# Nanobody substitutions against a DUF5666 domain-containing protein

The target is a DUF5666 domain-containing protein from unclassified Acidobacteriota, and the sequence used may be a single domain of it. The site lies mostly on β-strands, with small hydrophobic side chains among charged ones.

Target sequence: MKLRRSVVASLLTLMVLLPMSSQVGFAHHSRAHYGTEESTTKGVVVEYKWRNPHVYVVWAVKDETGKATQWVGEMASLTSMIADGMRKDSLKMGDEITVIAFPSKNAGSSEALIKKITKADGTVVVDNSRVPNIRQP

Starting nanobody: DVQLQASGGGSVQAGGSLRLSCVASQNIDLFLAMGWYRQVPGSQRERVALIAFDRSGAAGSVEGRFTISRDNAKNSIYLQMNNLKPEDSAVYYCRALADTTYWGQGTQVTVSS

Predicted starting complex, target first:
């Protein structure tokens, strides 16, 4: 007596992997997304995205518990940032900086609108308070 | 206080490979960034590679040849150096950035032609 075990036909669940990353820059937010109170943080550059339509800076800081966290800072277009004196090589990963920014109104968000960046040596990378034509997001 | 112990340097012929290790005395999750710098006598320390969170980057002179990695369980970072060239000869220093900068004592890499 030959016993044949039936092979259970497995339904191949096609898992459609959504694109793992947006290849278009960071999401742009309106100015109303950000608060009106300034936040000053001291930290280190993690990433400097020098591209249109918006320049972004990612920097690491210590939070109030001493834990390392990172912020994503939105800036204006390349044309606007060049007019403010920024260039492709103005920042690099590992630069120690002080950032003045307007944090997102969303509780728990680490997104901000950058106003000013200064390097540890005192170099002012950008100061939006000196450039009145910086557009609202 | 943070102590960084760098190791893995040595002599190698051009085209060879080395792997540097840096062990921290504290949990490296507390650092903003860690990385490798190098120095030849008479020059300033040059950034080689940095790692922070899920991002890393290397200097253009070593891009594609050197890879930085991190192992939080071992409180360590590593520098895999492939296709070494005589101009890569230097003392390599581990750096950790927290409330201030911490440096290891360095490890010598010598690449002969």
């Amino acid at each position: 007596m030959k016993l044949r075990r039936s092979v259970v036909a497995s339904l191949l669940t096609l898992m459609v992997l959504l694109p793992m990353s947006s290849q278009v820059g960071f999401a742009h937010h309106s100015r109303a997304h950000y608060g009106t109170e300034e936040s000053t943080t001291k930290g280190v550059v993690v990433e400097y995205k020098w591209r249109n339509p918006h320049v972004y800076v990612v920097w690491a800081v210590k939070d109030e518990t001493g834990k390392a966290t990172q912020w994503v800072g939105e800036m204006a277009s390349l044309t606007s940032m060049i007019a403010d004196g920024m260039r492709k090589d103005s920042l690099k990963m590992g630069d120690e900086i002080t950032v003045i920014a307007f944090p997102s109104k969303n509780a728990g968000s680490s997104e901000a609108l950058i106003k000013k960046i200064t390097k540890a040596d005192g170099t002012v990378v950008v100061d939006n308070s000196r450039v009145p034509n910086i557009r609202q997001p | 206080d943070v102590q960084l112990q760098a190791s893995g340097g040595g002599s190698v012929q051009a085209g060879g490979s080395l792997r540097l290790s840096c062990v921290a005395s504290q949990n490296i999750d507390l650092f903003l960034a860690m990385g490798w710098y190098r120095q030849v006598p008479g020059s300033q320390r040059e950034r080689v590679a940095l790692i922070a969170f899920d991002r890393s980057g290397a200097a253009g002179s070593v891009e594609g040849r050197f890879t930085i990695s991190r192992d939080n369980a071992k409180n360590s970072i590593y520098l895999q150096m492939n296709n070494l060239k005589p101009e890569d000869s230097a003392v390599y220093y581990c750096r950790a950035l927290a409330d201030t900068t911490y440096w290891g004592q360095g490890t010598q890499v010598t690449v002969s032609s």

Every complex described here is a model, and every outcome a prediction rather than a measurement. Numbering runs sequentially along each chain and follows no antibody scheme.

In the starting binder's CDR1, Leu32 nestles among target Val44, Ala60, Val61, Lys62 and Ala68, and the Leu30 backbone hydrogen-bonds to target Lys62. In CDR2, Leu50 meets target Met93, Ala52 meets target Val46, and Phe53 covers target Ala60, Ala68, Thr69 and Gln70. Binder Arg55 lies along target Val46 and Glu47, with a salt bridge to Glu47 and a hydrogen bond to Gln70. In CDR3, Arg95 pairs with target Glu96 and Leu97 rests on target Val44.

## Variant 1: Leu32Glu

Leu32Glu in CDR1 sharply reduces predicted binding, and the starting design remains the running best. The variant cannot be placed reliably on the target. Leucine sits among target Val44, Ala60 and Val61, so the likely cost is burying a carboxylate against nonpolar groups that cannot replace its bound water.

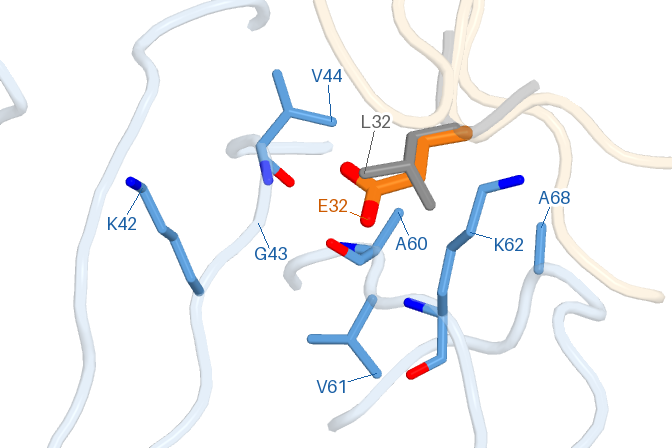
Leu32Glu laid onto the earlier pose, with the old side chain gray, the new one orange, and target residues including Val44, Ala60 and Lys62 blue. The close-ups each come from a single predicted structure, whose polar contacts are dashed; only those that persist from model to model count as bonds in the text.

## Variant 2: Leu32Val and Leu50Tyr

Combining Leu32Val with Leu50Tyr in CDR2 ranks far worse than the start. No dependable binding geometry emerges. Valine may fill the patch around target Val44 poorly, or tyrosine may crowd target Met93, but the effects cannot be separated.

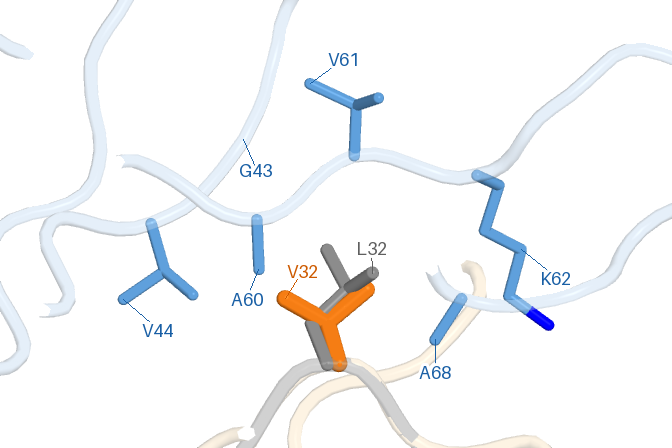
Leu32Val laid onto the earlier pose beside target Val44, Ala60 and Ala68.

## Variant 3: Asp99Leu

Asp99Leu in CDR3 is predicted to weaken binding and is dropped. The aspartate only grazes target Lys62, and the variant's placement is uncertain. Losing a negative charge near that lysine might matter, though so marginal a contact explains little.

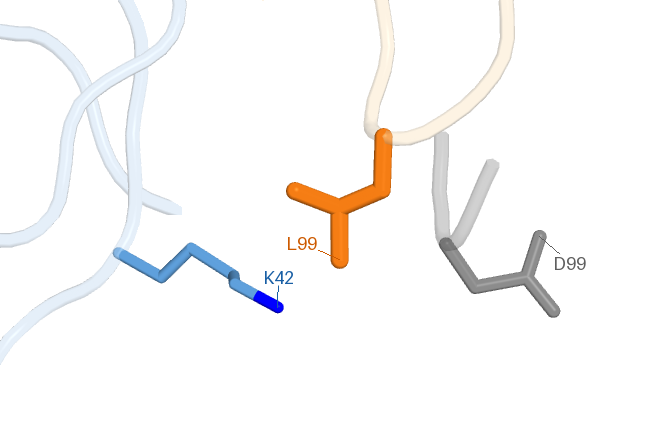
Asp99Leu shown with target Lys42.

## Variant 4: Arg55His

With Arg55His in CDR2, predicted binding is essentially unchanged, so the start stays the running best. Histidine still lies against target Val46 and Glu47 but gives up the salt bridge and the hydrogen bond to Gln70. Elsewhere, binder Asp29 gains a backbone hydrogen bond with target Ala68, and binder Arg47 approaches the like-charged target Lys92. The polar bonds of Arg55 appear dispensable, or at least possible to offset.

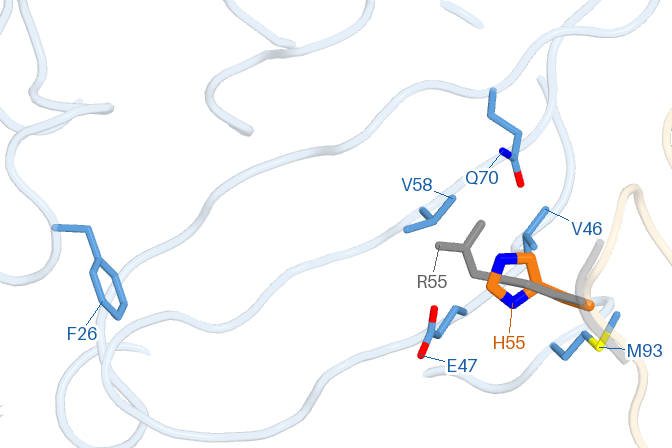
Arg55His shown with target Val46, Glu47 and Gln70.

## Variant 5: Leu50Asn and Asp54Ser

The CDR2 pair Leu50Asn and Asp54Ser underperforms badly in silico and is discarded. The model settles on no convincing complex. Binder Leu50 has a hydrophobic partner in target Met93, whereas Asp54 merely brushes target Gln70. That makes the polar asparagine the more obvious suspect, although neither substitution is tested alone.

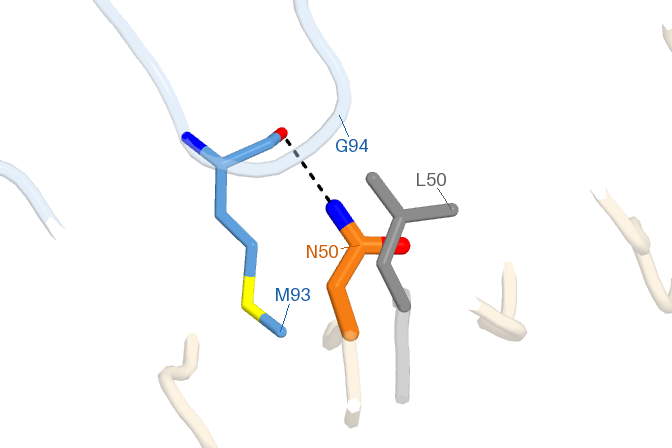
Leu50Asn shown with target Met93 and Gly94.

## Variant 6: Thr101Ser

Thr101Ser in CDR3 improves predicted binding and becomes the running best. Serine keeps the hydroxyl and sheds a methyl group, and both residues only skim target Glu96. The one new feature, binder framework Arg47 near target Lys92, should if anything be repulsive. The contacts do not explain this gain.

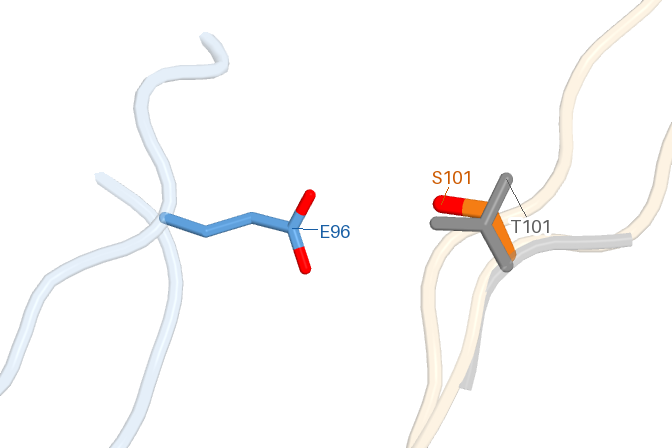
Thr101Ser shown with target Glu96.

## Variant 7: Phe53Met

Predicted affinity decreases steeply when Phe53Met is added to the Thr101Ser design, which remains the running best. There, the CDR2 phenyl ring spans target Val46, Ala60, Ala68, Thr69 and Gln70, while the methionine variant has no trustworthy placement. A flexible chain probably cannot reproduce the broad, flat face that a ring presents to these strands.

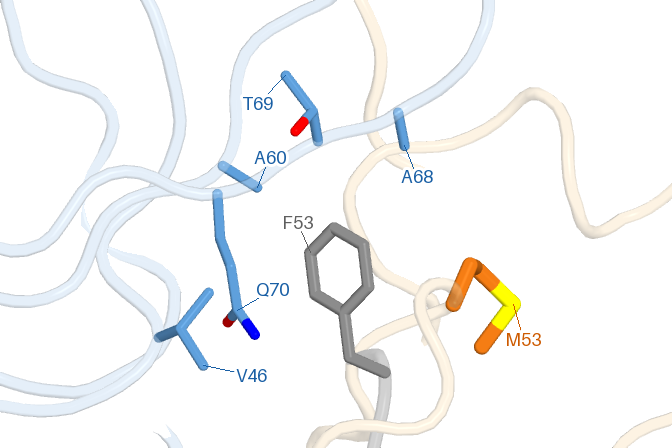
Phe53Met laid onto the earlier pose beside target Val46, Ala60, Ala68 and Gln70.

## Variant 8: Leu32Ile

Leu32Ile ranks worse than the running best and is not kept. Isoleucine retains target Val44, Ala60, Val61 and Lys62 but loses Gly43 and Ala68. CDR2 also loosens, with Phe53 leaving target Val46 and Arg55 no longer lying snugly against target Glu47. Since the isomers are similarly hydrophobic, shape is the likely cause: branching next to the backbone may change how the binder seats.

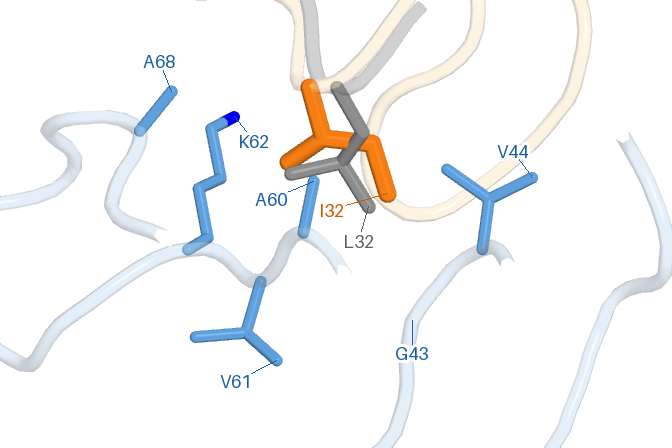
Leu32Ile shown with target Gly43, Val44, Ala60 and Ala68.

## Variant 9: Leu32Tyr

Leu32Tyr leaves predicted affinity about level, and the running best keeps leucine. Tyrosine covers the same target patch except Ala68, so losing that contact need not be costly. Binder Asp29 gains a backbone hydrogen bond with target Ala68, while binder Arg47 and Leu97 withdraw from target Lys92 and Glu96, respectively. The patch appears to have room for a ring, which like leucine branches beyond the β-carbon.

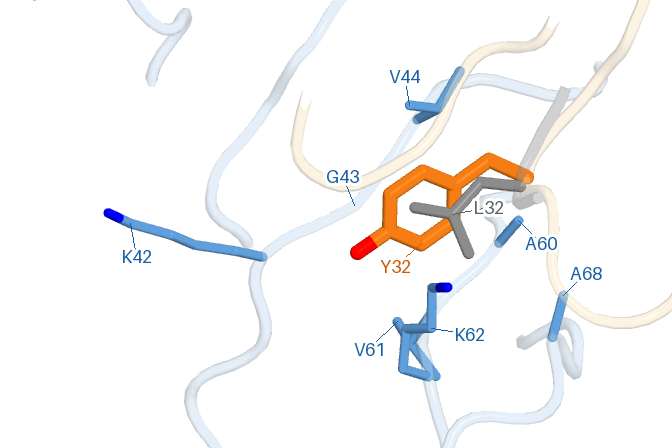
Leu32Tyr shown with target Gly43, Val44, Ala60 and Lys62.

## Variant 10: Leu32Phe and Asp54His

Together, Leu32Phe and Asp54His are predicted to weaken binding greatly, and both are dropped. The resulting complex is too uncertain to read. In the running best, Asp54 has only glancing contact with target Ser22 and Gln23. Tolerance of tyrosine at binder position 32 casts some suspicion on the histidine, but does not clear phenylalanine.

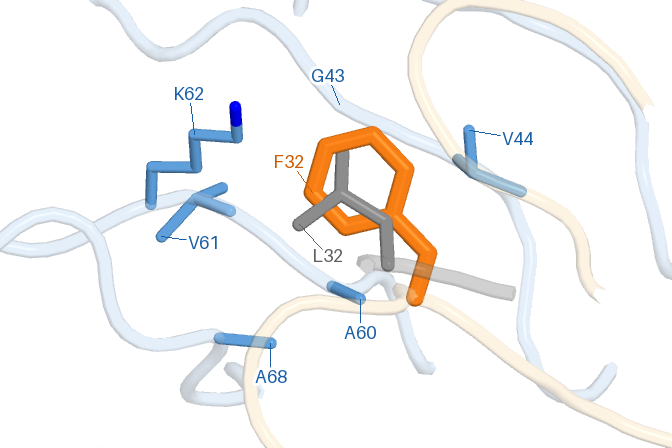
Leu32Phe shown with target Val44, Ala60, Val61 and Lys62.

## Variant 11: Ile51Asp and Gly57Tyr

Ile51Asp with Gly57Tyr, both in CDR2, ranks far below the running best. Each original residue hardly reaches target Met93, and the variant finds no clear binding mode. The damage may lie within the binder, since charging a hydrophobic position or replacing a flexible glycine could distort the loop carrying Phe53.

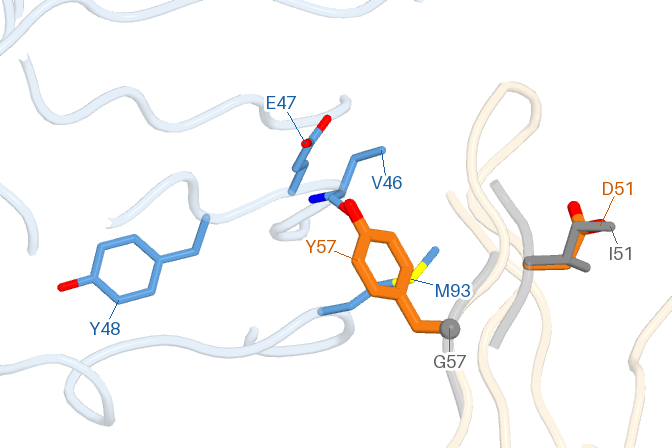
Gly57Tyr and Ile51Asp laid onto the earlier pose beside target Val46, Glu47, Tyr48 and Met93.

## Variant 12: Leu50Asn and Phe53Tyr

Predicted binding is much reduced by Leu50Asn plus Phe53Tyr, so neither is carried forward. The new contacts cannot be assigned with confidence. Both substitutions add polarity to largely nonpolar contacts, one at target Met93 and the other around target Ala60 and Ala68, and either could be responsible.

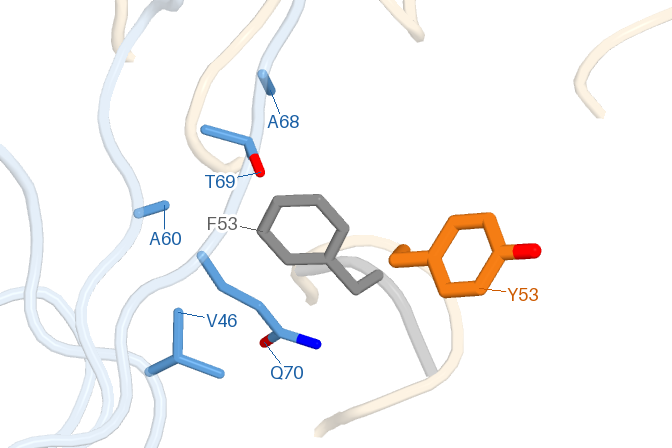
Phe53Tyr laid onto the earlier pose beside target Ala60, Ala68, Thr69 and Gln70.

## Variant 13: Leu32Val and Arg55Ile

The variant carrying Leu32Val and Arg55Ile heavily underperforms the running best in silico. Its orientation on the target is unresolved. Isoleucine cannot form the salt bridge to target Glu47, but histidine also loses that bond without a net penalty. A poor fit of β-branched valine would agree with Leu32Ile, although the pairing leaves the cause open.

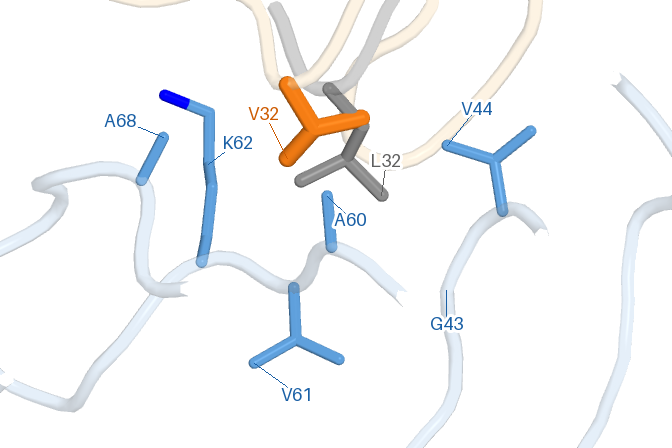
Leu32Val shown with target Gly43, Val44, Ala60 and Ala68.

## Variant 14: Phe53Tyr

On its own, Phe53Tyr causes a large decrease in predicted affinity, and phenylalanine stays. A single added hydroxyl leaves the model without a credible complex. The ring's seat between target Val46, Ala60 and the strand from Ala68 to Gln70 may offer that group neither room nor a partner. This substitution could suffice to explain variant 12, which therefore says little about Leu50Asn.

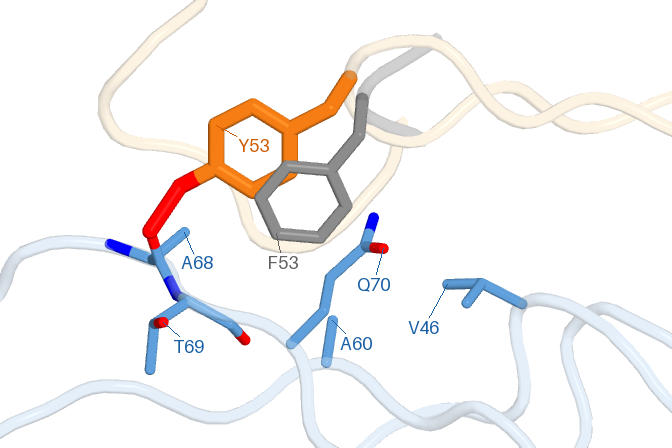
Phe53Tyr shown with target Val46, Ala60, Ala68 and Gln70.

## Variant 15: Leu30Arg and Arg55Lys

Leu30Arg in CDR1 and Arg55Lys in CDR2 are predicted to strengthen binding, and they join Thr101Ser in the running best. Lysine keeps the contact with target Val46 and the salt bridge to Glu47, without the hydrogen bond to Gln70. Binder position 30 stays peripheral, its light contacts shifting from target Lys62 and Gly66 to Gly66, Lys67 and Ala68.

Binder Arg47 eases off target Lys92, and binder Asp29 gains the backbone hydrogen bond with target Ala68. That bond may help, but it also appears in two neutral variants. The gain cannot be assigned to either substitution alone.

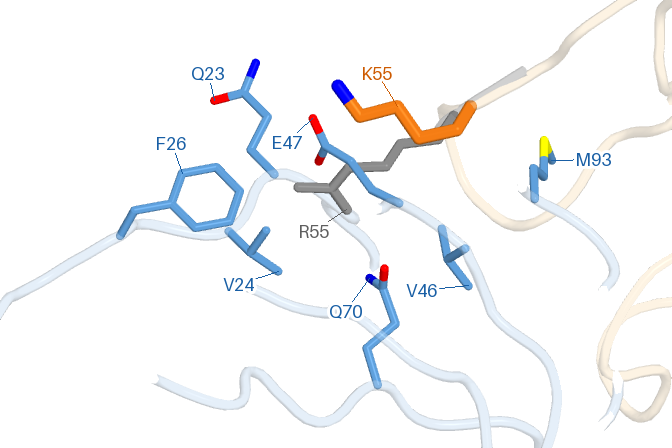
Arg55Lys shown with target Val46, Glu47 and Gln70.

## Variant 16: Ala33Ile

Predicted affinity increases with Ala33Ile in CDR1, making this the running best. Alanine scarcely reaches target Val44, whereas isoleucine presses against both Val44 and Met93. Neighboring binder Leu32 gives up its contact with target Gly43. The larger side chain plausibly fills a gap between the hydrophobic contacts of binder Leu32 and Leu50, shielding more nonpolar surface from water.

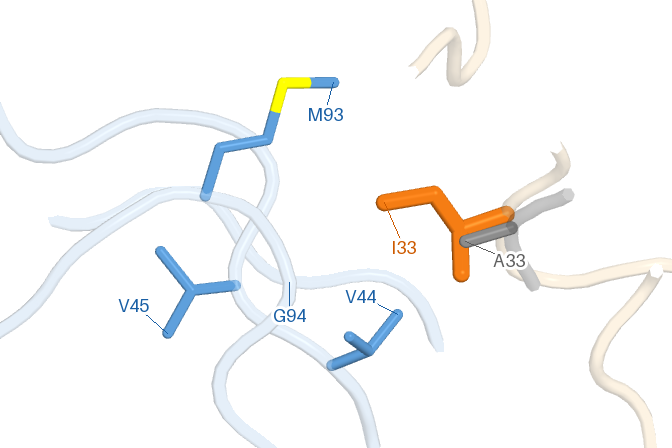
Ala33Ile shown with target Val44, Val45, Met93 and Gly94.

## The resulting design

The overall best carries Leu30Arg, Ala33Ile, Arg55Lys and Thr101Ser. It ranks far better than the start, and its interface is modeled with confidence.

Final nanobody: DVQLQASGGGSVQAGGSLRLSCVASQNIDRFLIMGWYRQVPGSQRERVALIAFDKSGAAGSVEGRFTISRDNAKNSIYLQMNNLKPEDSAVYYCRALADTSYWGQGTQVTVSS

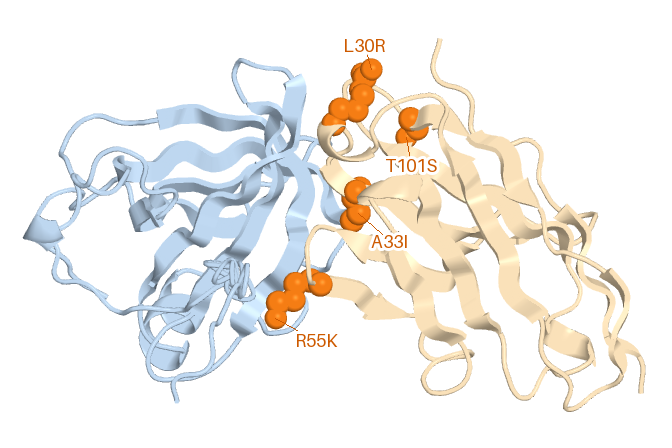
The whole final complex, with the target pale blue, the binder pale orange and side chains that differ from the start as orange spheres.

## What this target wants from a binder

The predictions favor a closely fitted hydrophobic surface over target Val44, Val46, Ala60, Ala68 and Met93. Binder position 53 favors phenylalanine, with both methionine and tyrosine ranking far worse. Position 32 accepts leucine or tyrosine, and position 33 benefits from an isoleucine that reaches target Val44 and Met93. Binder Leu50, Ala52 and Leu97 complete this surface, though none is tested alone.

Polar contacts surround that core in the final model. Binder Asp29, Lys55 and Arg95 form salt bridges with target Lys67, Glu47 and Glu96, respectively, while binder Asp29 and Arg47 hydrogen-bond to the target backbone at Ala68 and Met93. Binder position 55 appears fairly permissive, accommodating arginine, histidine or, alongside Leu30Arg, lysine, all of which keep contact with target Val46.

The predictions argue against a negative charge or β-branching at binder position 32, removing or hydroxylating the ring at 53, and leucine at 99. Paired substitutions involving CDR2 positions 50, 51, 54 or 57 also fare very poorly, although their individual effects remain unknown.